# An antibody Fv against a MaoC-like domain-containing protein

The starting design is an antibody Fv that sits across several β-strands and neighbouring loops of a MaoC-like domain-containing protein from the Parcubacteria group. All structures and binding effects described here come from computation, not experiment.

Target sequence: MNAKELSFDEIKVGDNASFYRVFMEDEVMKFAELSGDMNPLHTDISYAEGTQFKQRLVHGMLLGSLCSRFVGMCIPGKRCLYLSQNLSFKNPVFIGDEIEVVGTVIFKSEATKILTINIVMKKGKDVVVLGEAKVQVI

Starting design: VH: QVQLVQSGAEVKKPGASVKVSCKAFGYFPIDALLHWVRQAPGQGLEWVGWIEPEYGKTNYAQKFQGRVTMTRDTSISTAYMELSRLRSDDTAVYYCARLRQSEHQQAIWGQGTMVTVSS VL: DIQMTQSPSSVSASVGDRVTIACRASESINSYLNWYQQRPGKAPQLLIYAADDLESGVPSRFSGSGSGTDFTLTINSLQPEDFATYYCQQWNSAPYTFGGGTKLEIK

Co-folded model of the target and the binder:
């Protein structure tokens, strides 16, 4: 899959893109190893079954990594310098859940070539992650 | 307009395997889950599993674990479900489907494939 | 596995009647539930997704309600084409189990 290549002038406020993602056990375990976040809420079936969630959760920051996919592959894509990211984790996501990611350009700075991108991740109609990215088009 | 078209009816003996195909026509996101659901004659719907076509990830109902294999060939927009060690109670119509969870999705069902297992 | 219990298993009704079909989950599924209509010899067709959202092209006489464990499909002013079998399905977690079905027959 090749990154899009959008120039600053091609990008308009209101432009959007979307994709779907599911994280499975092997990916959650790889992220746990990579990040060092081995919390049993993500990694231990028996522990998770004893919680209010009844099953293991996908790491909030693993979901947050989908913002990087959005900005690096979709808008602006290849010509992206990632400057900042805000995240709010609204609802739990379980292994095997299908997540819809939608990003929308909400602001462009002509002087700096910086985009502000609103990113919403949903399971069905439930928001699971809210994010705001600031990226410079290079 | 997205359409799912399945392979034709199959008649098999107990102990054999069957492989059902499901070809997508029109736009079908490569990262969207494709589900398989079966229905025995006169019975309700039973979820078999799903495949995620982009990476080939699968999730099977425990009842089918070890007997079902779901695969895909993205170059021809086709998914497959193979069920092995067939029994008479595997006689059913097998559907491939895209389920809808949000306003940005579309529910799509294949026409179904009758698999008959008889000696 | 989340068990979906659907009631009644069958119902007889006349054109113009109001019909209510219930679906109960063995644990909370929030609003992660779909309703399908299936006519004999046909694939299921989506009526309602996410408990209460009407599928495009489905008549407004169909409505869904509920959250958590108790869900209802309502058909107001039953039409001849509504005689079919109805299924609920949860998608809170795999396996994405279906209810046992409700056969709606003409009286």
């Amino acid at each position: 899959m090749n990154a899009k290549e959008l120039s600053f002038d091609e990008i308009k406020v209101g432009d959007n893109a979307s994709f779907y993602r599911v994280f499975m056990e092997d990916e959650v375990m790889k992220f746990a190893e990579l990040s060092g976040d081995m919390n049993p809420l993500h990694t231990d079936i028996s522990y998770a079954e004893g919680t209010q969630f009844k099953q293991r959760l996908v790491h909030g920051m693993l979901l947050g990594s989908l913002c990087s996919r959005f900005v690096g592959m979709c808008i602006p894509g290849k010509r992206c310098l990632y400057l900042s990211q805000n995240l709010s984790f609204k609802n739990p996501v379980f292994i095997g859940d299908e997540i819809e990611v939608v990003g929308t350009v909400i602001f462009k700075s002509e002087a700096t070539k910086i985009l502000t991108i609103n990113i919403v991740m949903k399971k069905g109609k439930d928001v699971v992650v809210l994010g705001e990215a600031k990226v410079q088009v290079i | 307009q997205v359409q799912l078209v399945q392979s034709g009816a199959e008649v098999k003996k107990p102990g054999a395997s069957v492989k059902v195909s499901c070809k997508a026509f029109g736009y079908f996101p490569i990262d969207a889950l494709l589900h398989w659901v079966r229905q025995a004659p006169g019975q309700g719907l039973e979820w078999v599993g799903w495949i995620e076509p982009e990476y080939g990830k699968t999730n099977y109902a425990q009842k089918f674990q070890g007997r079902v294999t779901m695969t895909r060939d993205t170059s021809i927009s086709t998914a497959y479900m193979e069920l092995s060690r067939l029994r008479s109670d595997d006689t059913a119509v097998y559907y491939c489907a895209r389920l809808r969870q949000s306003e940005h999705q579309q529910a799509i069902w294949g026409q179904g494939t009758m698999v008959t297992v008889s000696s | 596995d989340i068990q979906m219990t659907q009631s009644p298993s069958s119902v007889s009704a006349s054109v113009g009647d109001r019909v209510t079909i219930a679906c109960r989950a063995s644990e909370s599924i929030n609003s992660y539930l779909n309703w399908y209509q299936q006519r004999p010899g046909k694939a299921p067709q989506l009526l309602i997704y996410a408990a209460d959202d009407l599928e495009s092209g489905v008549p407004s006489r169909f409505s869904g309600s509920g959250s958590g464990t108790d869900f209802t499909l309502t058909i107001n002013s039953l039409q001849p084409e509504d005689f079919a079998t109805y299924y609920c399905q949860q998608w809170n977690s795999a396996p994405y189990t279906f209810g046992g079905g409700t056969k709606l027959e003409i009286k």

Residues are numbered sequentially along each chain, not by an antibody convention.

The heavy chain covers the strands. Its P29, D31 and Q105 gather around target Y20, its L33 lies against target V22 and E98, and its W50 meets target V22 and M24. Heavy-chain H104 rests on target E100, while heavy-chain D31, K57 and R98 form salt bridges with target R69, E27 and E98, respectively.

The light chain holds the target's turn from K123 to D126. Its Y32, W91 and N92 surround target K123, and its D52 and D53 pair with target K125.

## The target's turn and the surface around E98

The first candidate carries light-chain Y32→G, and the prediction is a setback. The tyrosine in CDR-L1 lies against target K123 and D126 and hydrogen-bonds to the aspartate. With glycine, the complex cannot be modelled with confidence, so its contacts are unknown. Removing the side chain probably costs both packing surface and a polar anchor. The starting design remains the working design.

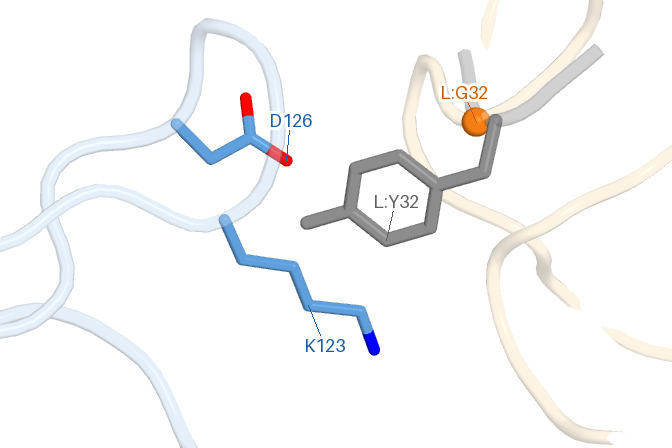
Light-chain Y32→G beside target K123 and D126, with the old side chain in gray, the new one in orange and target residues in blue. These views use one predicted model apiece and draw its polar contacts as dashes; the text goes by what most predictions agree on, which may be fewer bonds.

Introducing heavy-chain Q101→H greatly increases predicted affinity. This CDR-H3 glutamine only grazes target E98, G124 and K125, and histidine just brushes E98 and G124. The larger differences lie elsewhere: heavy-chain E103 gains a salt bridge to target K122 and contact with target K125, and heavy-chain Y55 meets target R21. Meanwhile, heavy-chain P29 leaves target Y20, and heavy-chain L33 and R98 lose their polar links to target E98. Histidine may act by changing how the loop sits, since its own contacts do not explain the gain. This candidate becomes the working design.

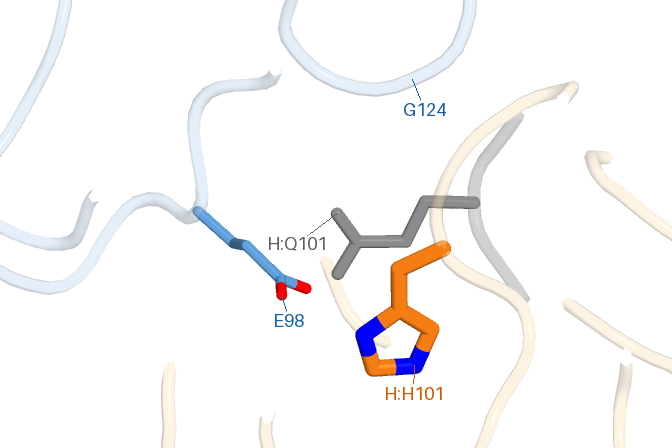
Heavy-chain Q101→H near target E98 and G124.

Computationally, the binder carrying heavy-chain H101→R binds far less favorably than the working design. Arginine reaches target E98 and forms a salt bridge where histidine has only a glancing contact. However, heavy-chain E103 loses its hold on target K122 and K125, suggesting that the new charge pair comes at the expense of a better loop arrangement. H101 stays.

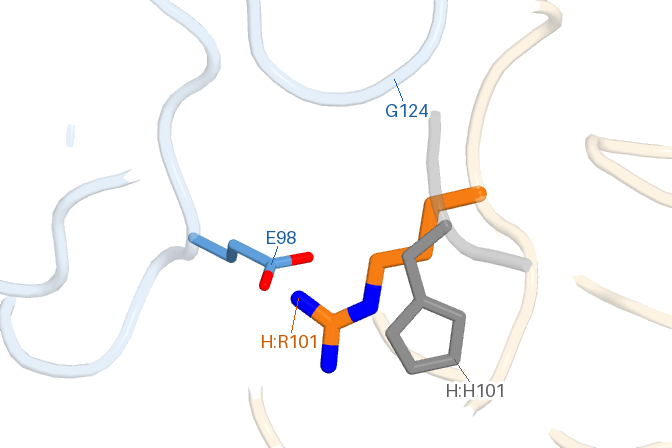
Heavy-chain H101→R near target E98 and G124.

With heavy-chain K57→S and H101→Q together, the binder is predicted to hold the target more loosely. In the working design, K57 of CDR-H2 pairs with target D26 and leans on target E27, whereas serine merely skims target M24. With glutamine back at 101, heavy-chain E103 again lacks its contacts with target K122 and K125. That reversal could account for the loss, so the cost of removing the lysine is unclear. Neither change is kept.

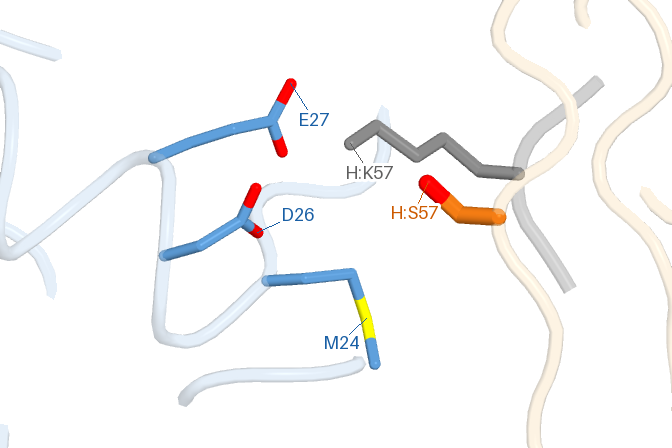
Heavy-chain K57→S with target M24, D26 and E27.

## The heavy-chain loops around target M1, Y20 and V22

For heavy-chain I30→L, the computed result is neutral. Isoleucine in CDR-H1 has only a faint contact with target M1, and leucine finds no lasting partner. Exchanging similar hydrophobic side chains at the rim apparently matters little, and the working design keeps I30.

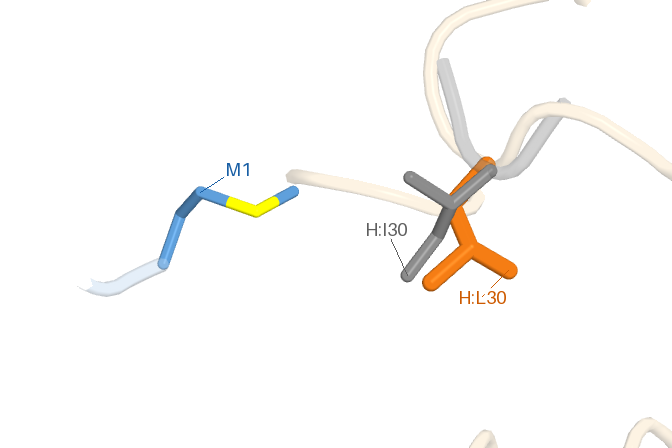
Heavy-chain I30→L near target M1.

Introducing heavy-chain L33→N and R98→L sharply decreases predicted affinity. Beforehand, L33 in CDR-H1 sits against target V22 and E98, while R98, at the base of CDR-H3, only grazes target Y20. No reliable bound arrangement emerges for the altered binder. A polar asparagine may suit the valine poorly, and replacing the arginine may unsettle CDR-H3, but this candidate cannot separate those effects. Both changes are dropped.

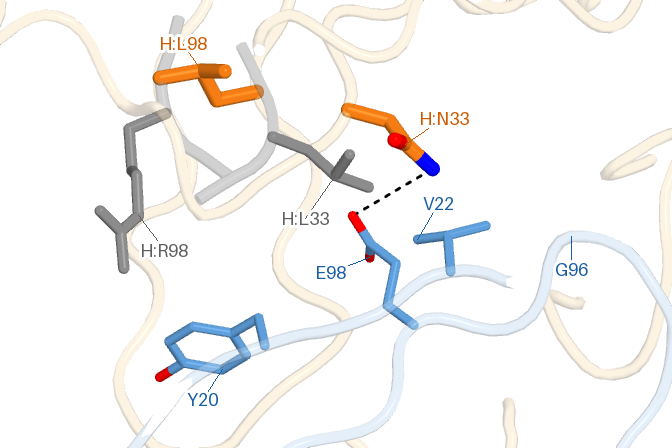
Heavy-chain L33→N and R98→L with target Y20, V22, G96 and E98.

In the calculations, the binder with heavy-chain P29→S binds comparably to the working design. This CDR-H1 proline has no persistent target contact in the working design, while serine settles against target Y20. The added contact brings no evident benefit, so P29 remains.

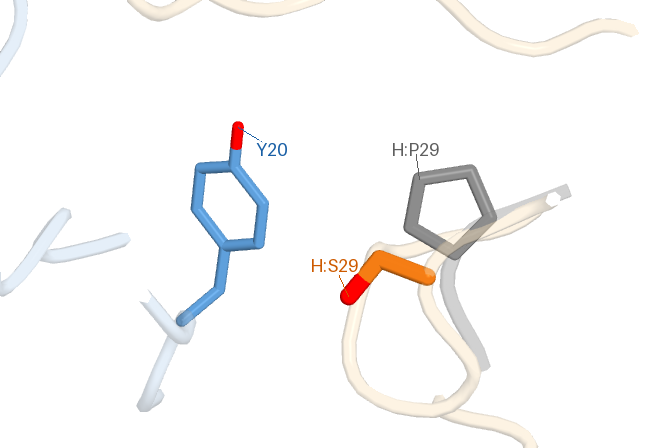
Heavy-chain P29→S beside target Y20.

As for heavy-chain Y55→F with S102→G, the binder is predicted to bind more tightly. Phenylalanine in CDR-H2 lies against target R21 as tyrosine does, so that contact does not need the hydroxyl. Glycine in CDR-H3 gives up serine's hydrogen bond to target Y20, and heavy-chain E103 comes close to the like-charged target E100. These contacts do not explain the gain. Glycine's backbone freedom might help, but neither change can take the credit alone. Both enter the working design.

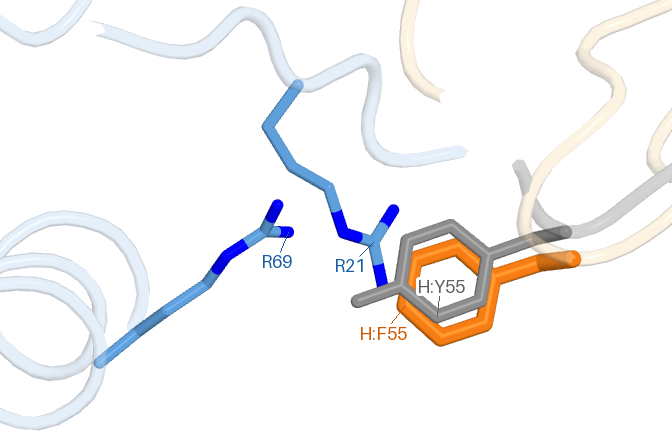
Heavy-chain Y55→F with target R21 and R69.

## Target E100 and the lysines of the turn

The predicted verdict on heavy-chain H104→Q is a neutral change. Histidine in CDR-H3 rests against target E100 and hydrogen-bonds to it. Glutamine keeps the packing and makes a backbone hydrogen bond to the same residue. Heavy-chain E103 also gains a backbone bond to target E100, and light-chain A50 meets target K125. The two polar side chains seem about equally suitable, and H104 stays.

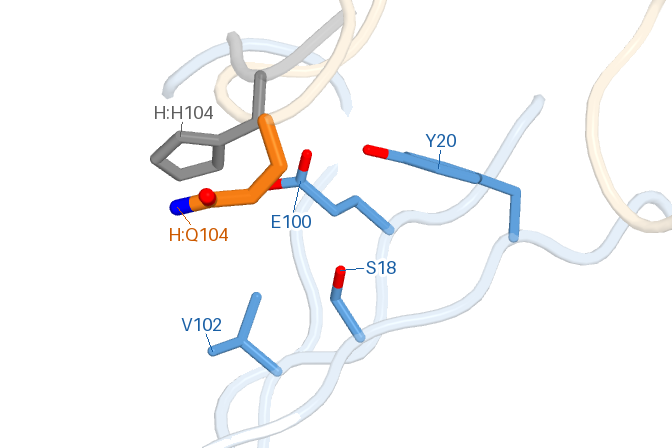
Heavy-chain H104→Q with target S18, Y20, E100 and V102.

Introducing light-chain Y32→F lowers the computed affinity. Phenylalanine still presents a ring to target K123 and D126, but it cannot make tyrosine's hydrogen bond to the aspartate. A regained backbone bond from heavy-chain L33 to target E98 does not compensate. Since glycine and phenylalanine both fall short here, the hydroxyl probably matters, and a ring alone appears insufficient. The working design retains Y32.

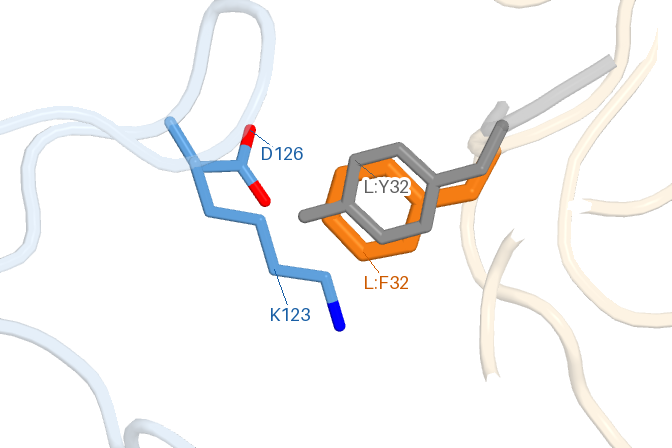
Light-chain Y32→F beside target K123 and D126.

As modelled, the binder carrying heavy-chain G102→T and light-chain D53→N binds less favorably than the working design. Where glycine hardly reaches target Y20, threonine hydrogen-bonds to target Y20 and E100 and touches target G124. Asparagine in CDR-L2, however, loses the aspartate's salt bridge and packing with target K125, and heavy-chain E103 lets go of target K122 and K125. The lost lysine contacts may outweigh the new hydrogen bonds, though neither change is tested alone. Neither is carried forward.

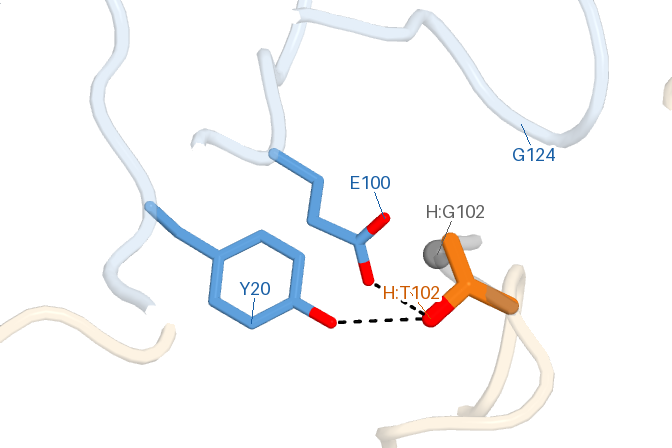
Heavy-chain G102→T with target Y20, E100 and G124.

With light-chain N92→D, the binder is expected to hold the target about as tightly as the working design does. This CDR-L3 position keeps its backbone hydrogen bond to target K123 and adds a salt bridge to it. The attraction may be offset by the cost of drawing charged groups away from water. N92 stays.

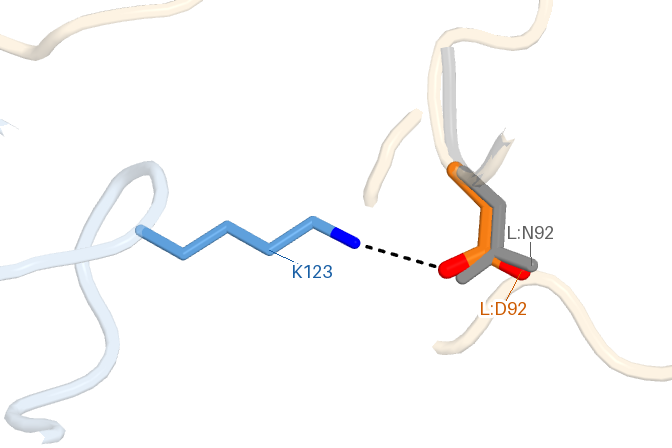
Light-chain N92→D beside target K123.

For heavy-chain H104→R, the prediction is an improvement. Histidine's contacts centre on target E100. Arginine stretches across target S18, E100 and V102, hydrogen-bonds to target N16, and makes backbone hydrogen bonds to target Y20 and E100. Next door, heavy-chain E103 exchanges its like-charge approach to target E100 for a backbone bond, although it loses the salt bridge to target K122. Reach is a plausible explanation, since arginine spans neighbouring strands in a way that histidine and glutamine do not. R104 joins the working design.

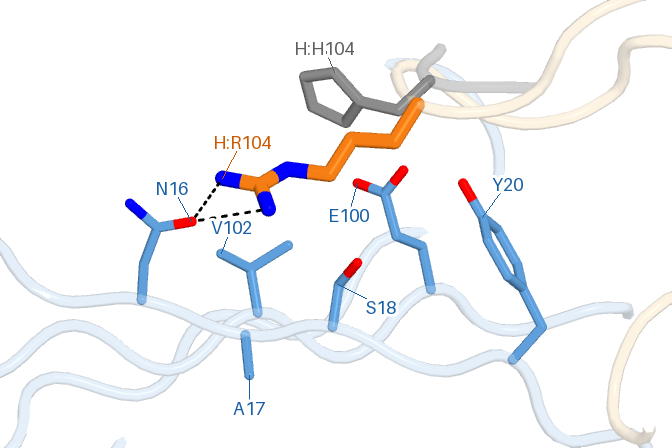
Heavy-chain H104→R with target N16, A17, S18, Y20, E100 and V102.

Introducing heavy-chain E103→N leaves predicted affinity essentially unchanged. Both residues make a backbone hydrogen bond to target E100. Asparagine gives up contact with target K125, but adds packing and a hydrogen bond at target E100 and bonds to the backbone of target G124. Meanwhile, heavy-chain Q105 loses its backbone bond to target Y20. The gains and losses appear to cancel, and E103 is retained.

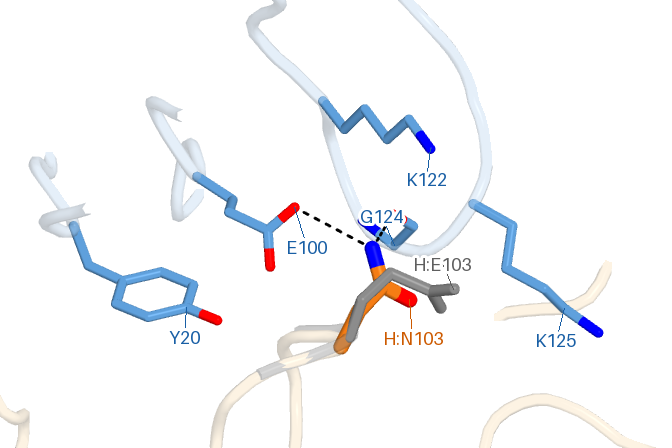
Heavy-chain E103→N with target Y20, E100, K122, G124 and K125.

## The target's V22 patch and the rim at R69

Computationally, the binder with heavy-chain L33→H binds far less favorably than the working design. Leucine fits against both target V22 and E98, while histidine keeps only the valine contact. Heavy-chain F55 also leaves target R21, and heavy-chain R104 loses its backbone bond to target Y20. New contacts from heavy-chain D31 to target R69 and from heavy-chain E54 to target M1 do not make up for this. A rigid, polar ring probably fits poorly where leucine sits, a reading consistent with the earlier candidate containing asparagine here. L33 stays.

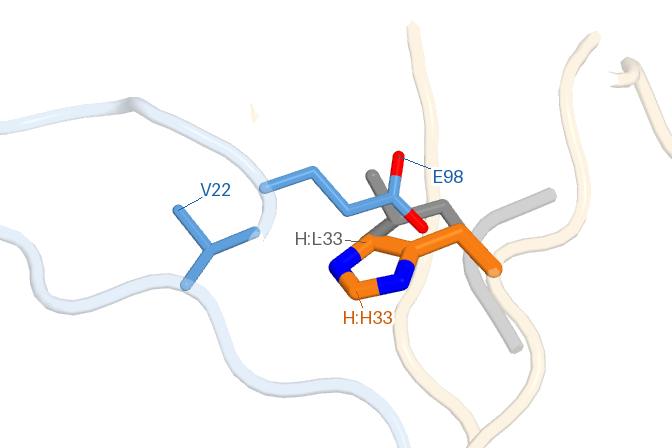
Heavy-chain L33→H beside target V22 and E98.

With heavy-chain I30→D and E54→Q, predicted binding is about the same as for the working design. Aspartate loses isoleucine's contact with target M1. Glutamine in CDR-H2 picks up that methionine and replaces glutamate's salt bridge to target R69 with a hydrogen bond, while heavy-chain D31 takes over the charge pairing. The same target residues thus remain engaged through different partners, which may explain the even result. Neither change is adopted.

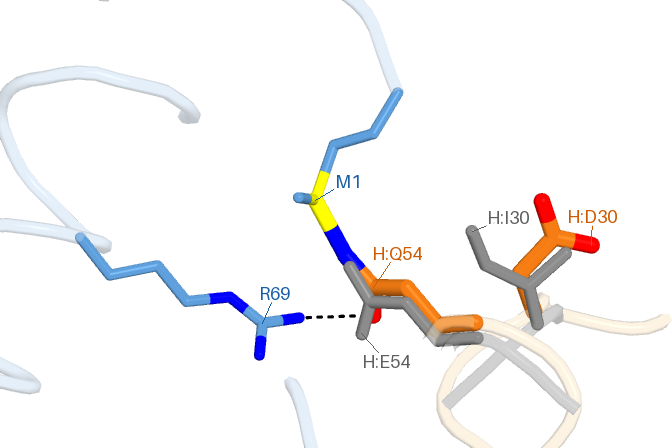
Heavy-chain E54→Q and I30→D with target M1 and R69.

## The interface as a whole

The best design in the series carries heavy-chain Y55→F, Q101→H, S102→G and H104→R, with the light chain unchanged. Its predicted binding is far better than that of the starting design, and its interface is modelled with confidence.

Final design: VH: QVQLVQSGAEVKKPGASVKVSCKAFGYFPIDALLHWVRQAPGQGLEWVGWIEPEFGKTNYAQKFQGRVTMTRDTSISTAYMELSRLRSDDTAVYYCARLRHGERQQAIWGQGTMVTVSS VL: DIQMTQSPSSVSASVGDRVTIACRASESINSYLNWYQQRPGKAPQLLIYAADDLESGVPSRFSGSGSGTDFTLTINSLQPEDFATYYCQQWNSAPYTFGGGTKLEIK

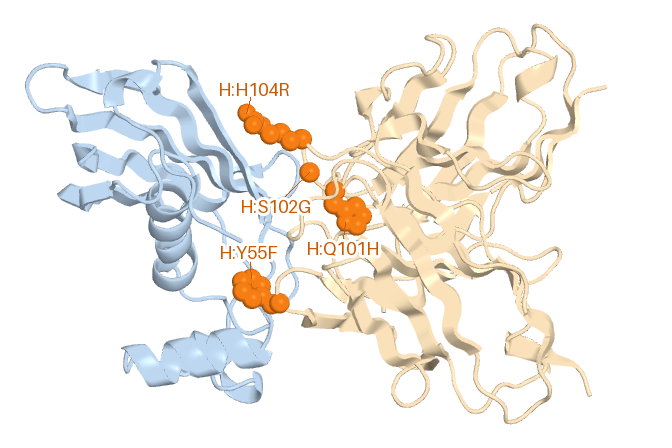
The whole final complex, with the target in pale blue, the binder in pale orange and the side chains that differ from the start as orange spheres.

Over the target's strands, the predictions favor an aliphatic leucine at heavy-chain 33 against target V22 and E98, and a long arginine at heavy-chain 104 reaching from target E100 to N16. They favor histidine over glutamine or arginine at heavy-chain 101, although it makes little direct contact. Heavy-chain F55, against target R21, and heavy-chain G102 are supported only as a pair.

At the turn, they favor tyrosine at light-chain 32, with a ring for target K123 and a hydroxyl for target D126. Acidic light-chain D52 and D53 complement target K125, though D52 is never varied and D53 changes only alongside another residue. Heavy-chain 29, 30, 54 and 103 and light-chain 92 tolerate the replacements tried.

The predictions argue against a polar residue at heavy-chain 33, arginine at heavy-chain 101 and loss of the hydroxyl at light-chain 32. They also caution against choosing a change merely because it adds a salt bridge or hydrogen bond, since its value appears to depend on what the neighbouring residues give up.